Student: The target is the type I restriction enzyme R protein N-terminal domain-containing protein from Cardinium.

Target sequence: MMQLTLPSFDYKTKQVLNKTYILDLVRKKYVLLTPEEWVRQHMLHYLIHYRSYPKGLCCLEKRIYNGMRYYRPDIMLCDKSGVTKMVVECKAPYIKLTHKTLGQMMQYNRQLMVNYLVVTNGITHFCWQWEQDLGCFQAINYIPIYQTCAMAR

Starting minibinder: MPEKPFNFENLSDENKLIFYAVFGDELLRRLQKLAKKVGEGDFKKAVIELTKAEKKLKKEPDLKKAIKKYKKLQKKLKKLFRELKKKLRRQKQ

Folding the sequences together gives this model.
Amino acid sequence: MMQLTLPSFDYKTKQVLNKTYILDLVRKKYVLLTPEEWVRQHMLHYLIHYRSYPKGLCCLEKRIYNGMRYYRPDIMLCDKSGVTKMVVECKAPYIKLTHKTLGQMMQYNRQLMVNYLVVTNGITHFCWQWEQDLGCFQAINYIPIYQTCAMAR
Amino acid sequence: MPEKPFNFENLSDENKLIFYAVFGDELLRRLQKLAKKVGEGDFKKAVIELTKAEKKLKKEPDLKKAIKKYKKLQKKLKKLFRELKKKLRRQKQ
Repeated sequence: MMQLTLPSFDYKTKQVLNKTYILDLVRKKYVLLTPEEWVRQHMLHYLIHYRSYPKGLCCLEKRIYNGMRYYRPDIMLCDKSGVTKMVVECKAPYIKLTHKTLGQMMQYNRQLMVNYLVVTNGITHFCWQWEQDLGCFQAINYIPIYQTCAMAR
Repeated sequence: MPEKPFNFENLSDENKLIFYAVFGDELLRRLQKLAKKVGEGDFKKAVIELTKAEKKLKKEPDLKKAIKKYKKLQKKLKKLFRELKKKLRRQKQ
């Protein structure tokens, strides 16, 4: 698998026939190891172990309603009251993150009323924070630790 | 815990421009909607001129020059946004 710019960790894999599976850190089951899944598991590891997000408040690929359509973000991070505070979208490392793609993702996520949006392909990472005065996301130069994220608003 | 943030200053010039362009597009879209609600042609023309300016910056081959001009554009977009919101509030009273 491709080397990422995220901290490495002691991931667990197993082979079934000609396919490799990776242990999902949150759902605690083996899932097919794809390039996108490789990024997702590294992002989960980073959030949990480097930014102090509790595993129990990480939701993977859960449907949410934005007032118009159902979305299924890759990772949702909630506070203890169940309010979604951050959405993380993961792409395979070979997918170039372009202005058009990021703009579309930002527009879709605007309706979710989340405080933070992260988009990553495991090599290049973008993070935005909701700016109430402007009613849109502004670029920020960090992913907040859980305590900061949970207290946002 | 390592302090290795997703740091904007560590982004390449190309990726910094992506940050600015995404923000600019979103704010221009909102400005267009506000200018329509206010209904004054001068504001609509101002939004069109700023949209053209952003398109030119997206094609600028000198990335450092483009970043510098984008910072100035961002200030103009925010100023117009606040002006339009204030105008719209007065019209509703």

Tutor: All structures and binding effects here are computed, and none comes from an experiment.

Student: The first variant combines F23->Y and R30->H. Binder F23 rests on target L134, C136 and Q138. Binder R30 hydrogen-bonds to the target backbone at L134 and G135, close to the like-charged R110. Is this worth synthesizing for tighter binding?

Tutor: Probably not; predicted binding looks unchanged. Y23 lies against target F137 and Q138, while H30 avoids the charge repulsion but loses the bond to G135. Gains and losses may cancel. The starting sequence remains the working design.

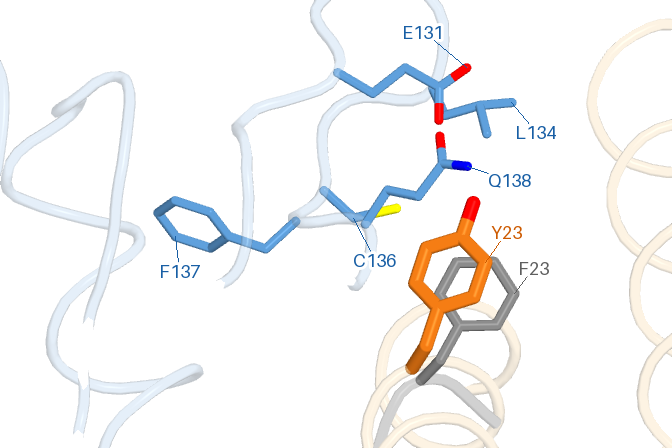
F23->Y beside target L134, C136, F137 and Q138, with the old side chain gray, the new one orange and target residues blue. These views use one predicted model apiece and draw its polar contacts as dashes; some don't hold up in repeat predictions, and the text doesn't count them.

Student: Binder E26, in helix 2, forms a salt bridge with target R110 and touches C136. Does E26->K reduce affinity?

Tutor: Yes, predicted affinity falls sharply, and the variant has no reliable bound structure. The likely cause is charge reversal: lysine removes an attraction and puts a positive group near the target's arginine. E26 stays.

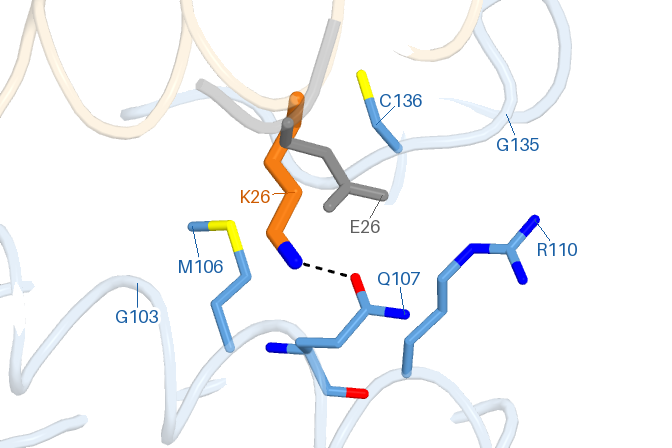
E26->K with target M106, R110 and C136.

Student: Take F19->Y with R29->W. Binder F19 sits against target F126, W128 and A139, while R29 has no stable contact. Tell me whether the variant gains or loses affinity.

Tutor: It is predicted to gain. Y19 keeps those neighbors and adds a hydrogen bond to the backbone of target C127. W29 lies against target R110, and aromatic rings generally pair well with arginine. Either substitution could be responsible, and both enter the working design.

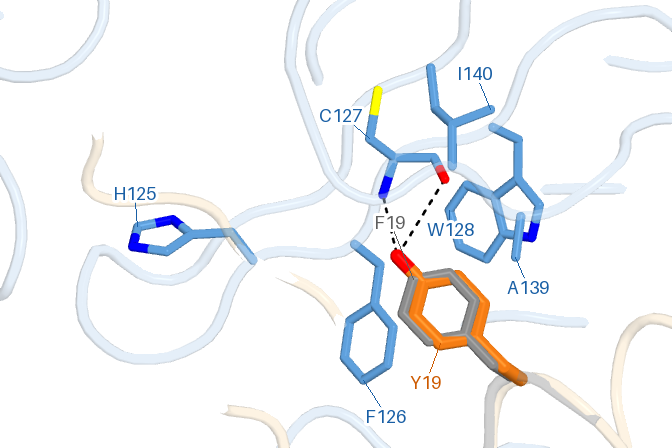
F19->Y among target F126, C127, W128 and A139.

Student: Binder E14 makes a salt bridge with target K96. Would E14->Q be worth making for tighter binding?

Tutor: Probably not; modelled binding is about the same, so E14 stays. Q14 has no lasting target contact, which suggests the bridge contributes little. Charge pairs exposed to water often behave this way.

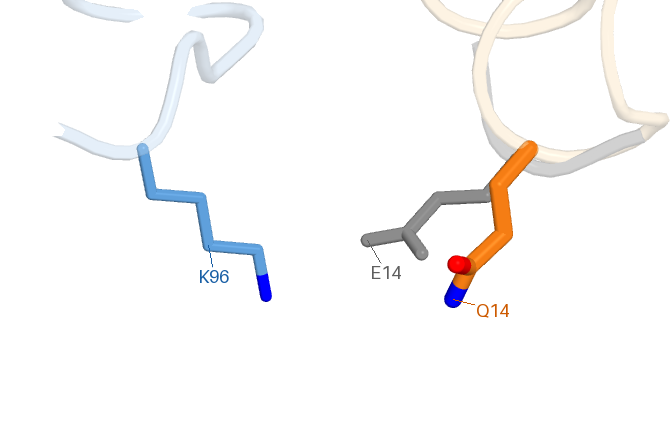
E14->Q near target K96.

Student: Binder I18 nestles against target T98, H99, L102 and F126, and binder V22 touches H99. Does I18->A with V22->H reduce affinity?

Tutor: Yes, the predicted loss is large, and no dependable binding arrangement emerges. Alanine probably leaves a gap against a largely hydrophobic patch, while histidine may be too bulky or polar there. The pair doesn't show which matters more. Both are discarded.

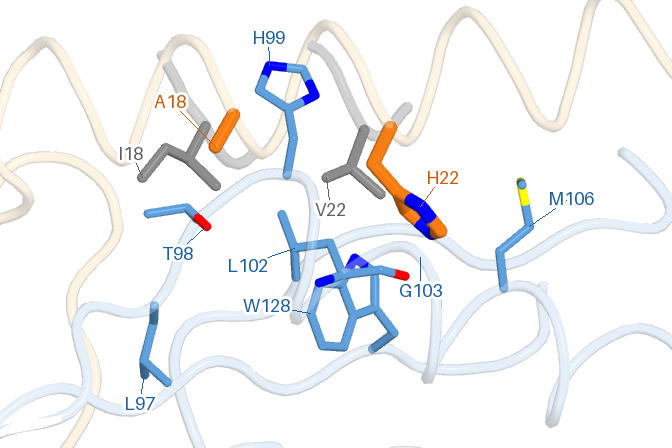
I18->A and V22->H with target T98, H99, L102 and M106.

Student: Binder P2 and K4, in the N-terminal loop, have no persistent target contacts. Does P2->W with K4->H gain or lose affinity?

Tutor: Neither, by prediction. W2 reaches target Y50, and H4 touches Y142 and hydrogen-bonds to the backbone of I143. Holding a flexible end still may cost as much as these contacts provide. The working design is unchanged.

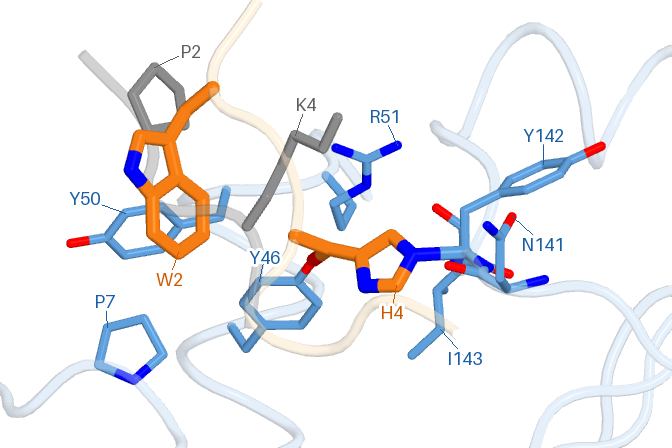
P2->W and K4->H near target Y50, Y142 and I143.

Student: Now L11->T with Y19->A. Binder L11 has no regular target contact, while Y19 touches target F126, W128 and A139 and bonds to the C127 backbone. Is this worth synthesizing?

Tutor: Yes, likely; binding is predicted to improve, and both are carried forward. T11 stays off the target, and A19 retains only F126. Elsewhere, binder F6 gains a backbone hydrogen bond with target Y46, F8 meets I140, and F23 meets F137. The smaller residue may let the binder settle differently, though T11 could contribute too. A ring at 19 appears dispensable.

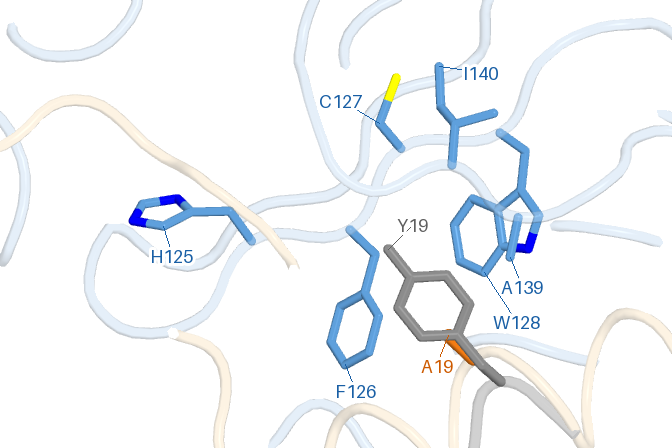
Y19->A with target F126, C127, W128 and A139.

Student: Binder E9 only grazes target N141. Does E9->T reduce affinity?

Tutor: No, computed affinity seems steady. T9 also just brushes N141, so the position probably matters little. E9 stays.

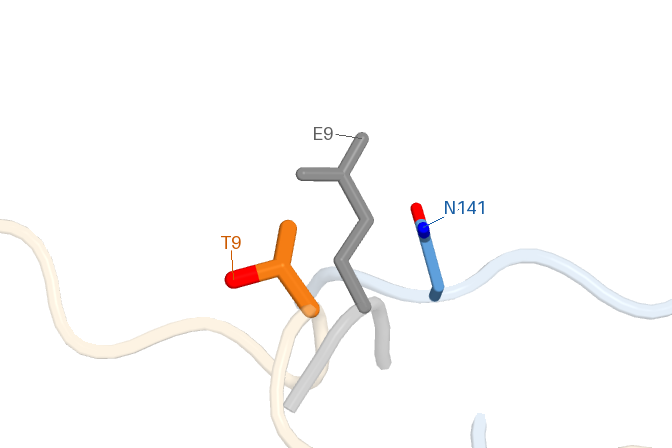
E9->T beside target N141.

Student: Binder F23 now lies across target L134, C136, F137 and Q138. Tell me whether F23->S gains or loses affinity.

Tutor: It gains predicted affinity and becomes the working design. S23 hydrogen-bonds to target W128 and the backbone of A139, and its own backbone bonds to Q138. Binder E26 and R30 also gain bonds to the target backbone, at F137 and L134 respectively. A small polar side chain probably lets helix 2 reach bonding partners along this strand that a ring obstructs.

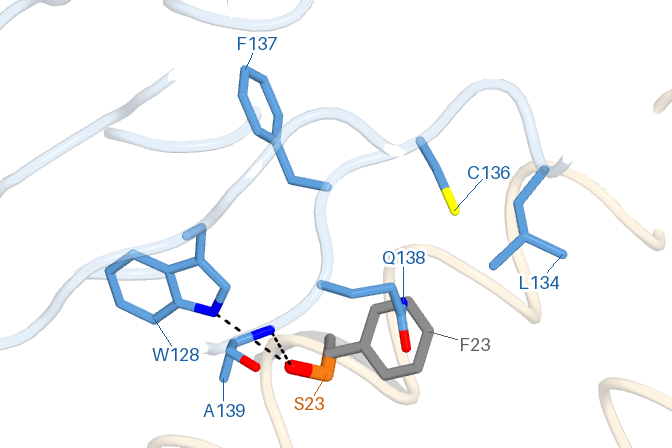
F23->S among target W128, F137, Q138 and A139.

Student: In helix 4, binder F81 contacts target D133 and L134. Is F81->V worth making for tighter binding?

Tutor: Yes, likely; modelled binding improves, so V81 is kept. It still touches target L134, now joined by binder K78. Binder R82 forms a salt bridge with target D133, and K85 bonds to that residue's backbone. Less bulk plausibly lets the helix's positive side chains approach this loop.

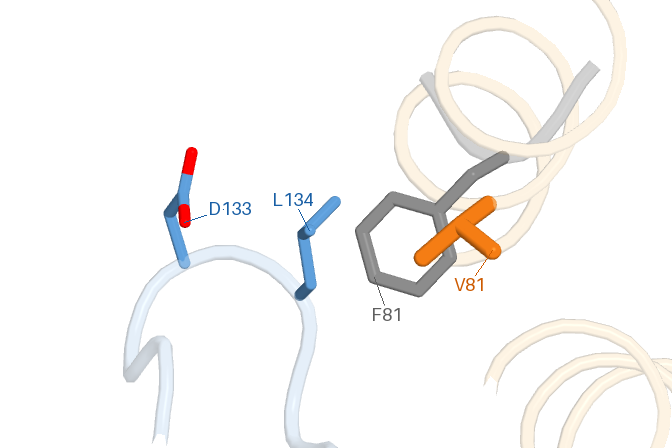
F81->V beside target D133 and L134.

Student: In the working design, binder P2 rests on target Y50. Does P2->M reduce affinity?

Tutor: No, predicted affinity holds steady. M2 makes no lasting contact, suggesting that the touch on Y50 is worth little. P2 stays.

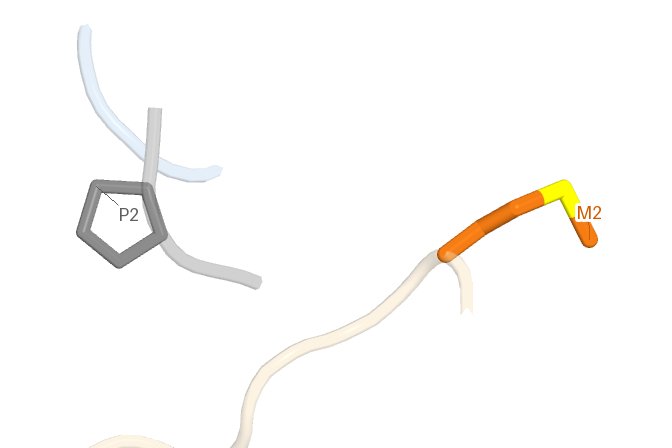
P2->M, with the old binder laid onto the new pose and no target residue near enough to draw.

Student: Binder P5 touches target Y46, and binder F8 lies against H125 and N141. Does P5->Y with F8->K gain or lose affinity?

Tutor: Neither; computed affinity is about level. Y5 moves to the target's T5, L6 and P7, while K8 has no stable partner. The new packing may offset the loss, or neither may matter much. The pair isn't adopted.

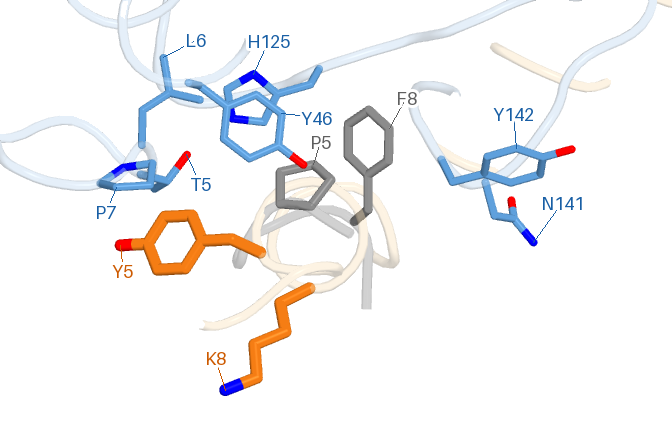
P5->Y and F8->K with target T5, L6, P7, Y46, H125 and N141.

Student: Binder A19 touches target F126, and binder S23 hydrogen-bonds with W128, Q138 and A139. Is A19->M with S23->H worth synthesizing?

Tutor: No, it is predicted to bind worse. M19 adds contact with target A139, but H23 only leans on Q138, without serine's hydrogen bonds. Binder V22 also loses target M106, and L27 loses Q138. Added bulk may displace the helix, though I can't separate the two substitutions. A19 and S23 stay.

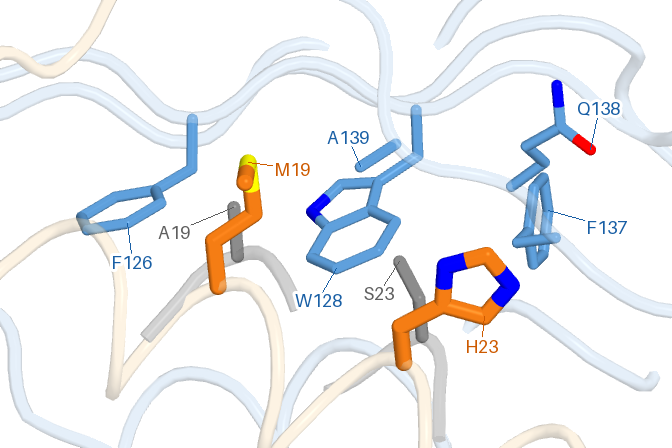
A19->M and S23->H with target F126, W128, Q138 and A139.

Student: Binder N10 has no consistent contact, and binder Q74 hydrogen-bonds to target Q138. Does N10->Y with Q74->M reduce affinity?

Tutor: No, expected affinity is much the same. Y10 settles against target N141, while M74 loses the bond and hardly reaches Q138. These may be small, opposing effects. Neither is kept.

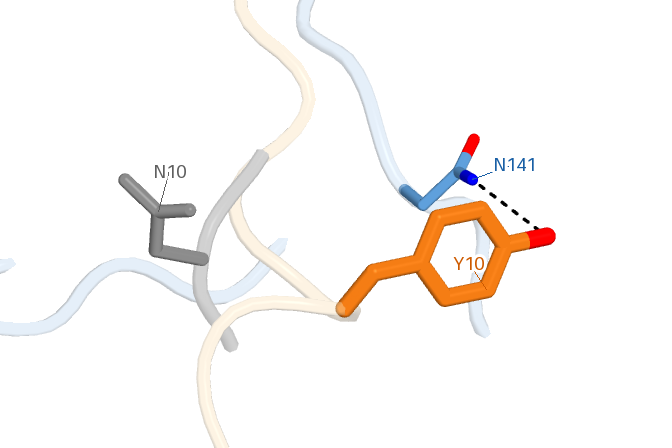
N10->Y near target N141, with the old binder laid onto the new pose.

Student: Binder P5 rests on target Y46, and E9 now has no firm contact. Tell me whether P5->L with E9->T gains or loses affinity.

Tutor: Neither, according to the prediction. L5 lets go of the target, and T9 only skims target H125. Both positions seem tolerant, and the working design stands.

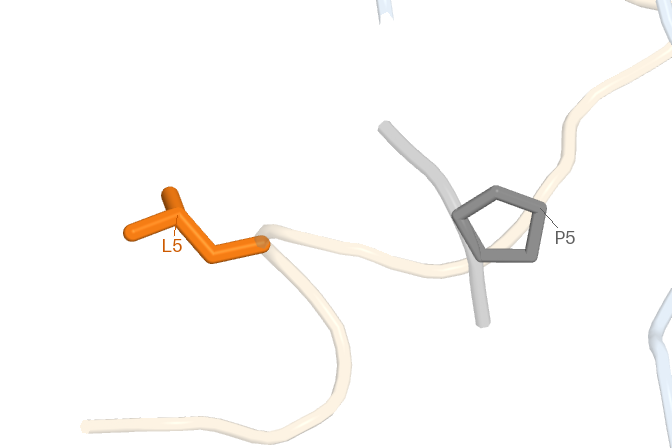
P5->L, with the old binder laid onto the new pose and no target residue near enough to draw.

Student: Binder M1 touches target Y50. Is M1->G worth making for tighter binding?

Tutor: Probably not; predicted binding looks unchanged. G1 loses that contact, and binder N15 picks up target T124. The binder's tip again seems to contribute little, and M1 stays.

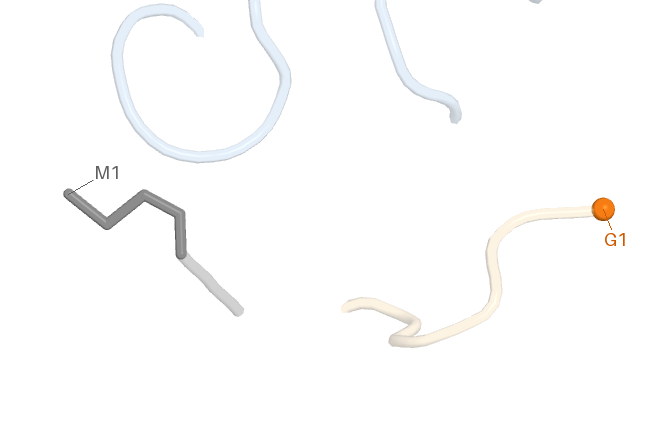
M1->G, with the old binder laid onto the new pose and no target residue near enough to draw.

Student: Which design is best overall?

Tutor: The working design, which differs from the start by L11->T, F19->A, F23->S, R29->W and F81->V. It is predicted to bind far better, and its interface is modelled with confidence.

Final sequence: MPEKPFNFENTSDENKLIAYAVSGDELLWRLQKLAKKVGEGDFKKAVIELTKAEKKLKKEPDLKKAIKKYKKLQKKLKKLVRELKKKLRRQKQ

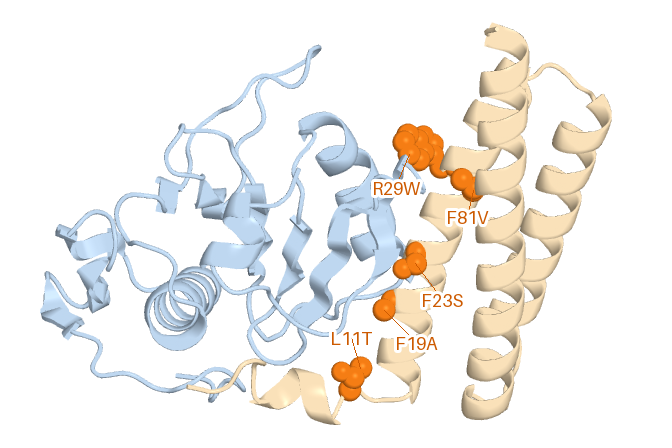
The final complex, with the target pale blue, the binder pale orange and side chains that differ from the start as orange spheres.

Student: What does this target want from a binder?

Tutor: The predictions favor an interface carried by helix 2. Keep a negative side chain at binder position 26, facing target R110. Keep branched hydrophobic residues at 18 and 22, against target T98, F126, M106 and W128. At 23, they favor a small hydrogen-bonding residue that fits beside target W128, Q138 and A139. Alanine at 19 and tryptophan at 29 belong to the best design, though neither is tested alone.

Helix 4 adds support, with a modest hydrophobic residue at 81 against target L134 and positive residues at 82 and 85 reaching D133.

Avoid a positive charge at 26, shrinking 18 while putting histidine at 22, and restoring bulk at 19 and 23 together. The substitutions tried in the binder's first ten residues and at 14 bring no predicted gain, even when they add contacts. Against this target, a smaller side chain that lets its neighbors form polar bonds can be predicted to do better than a large ring.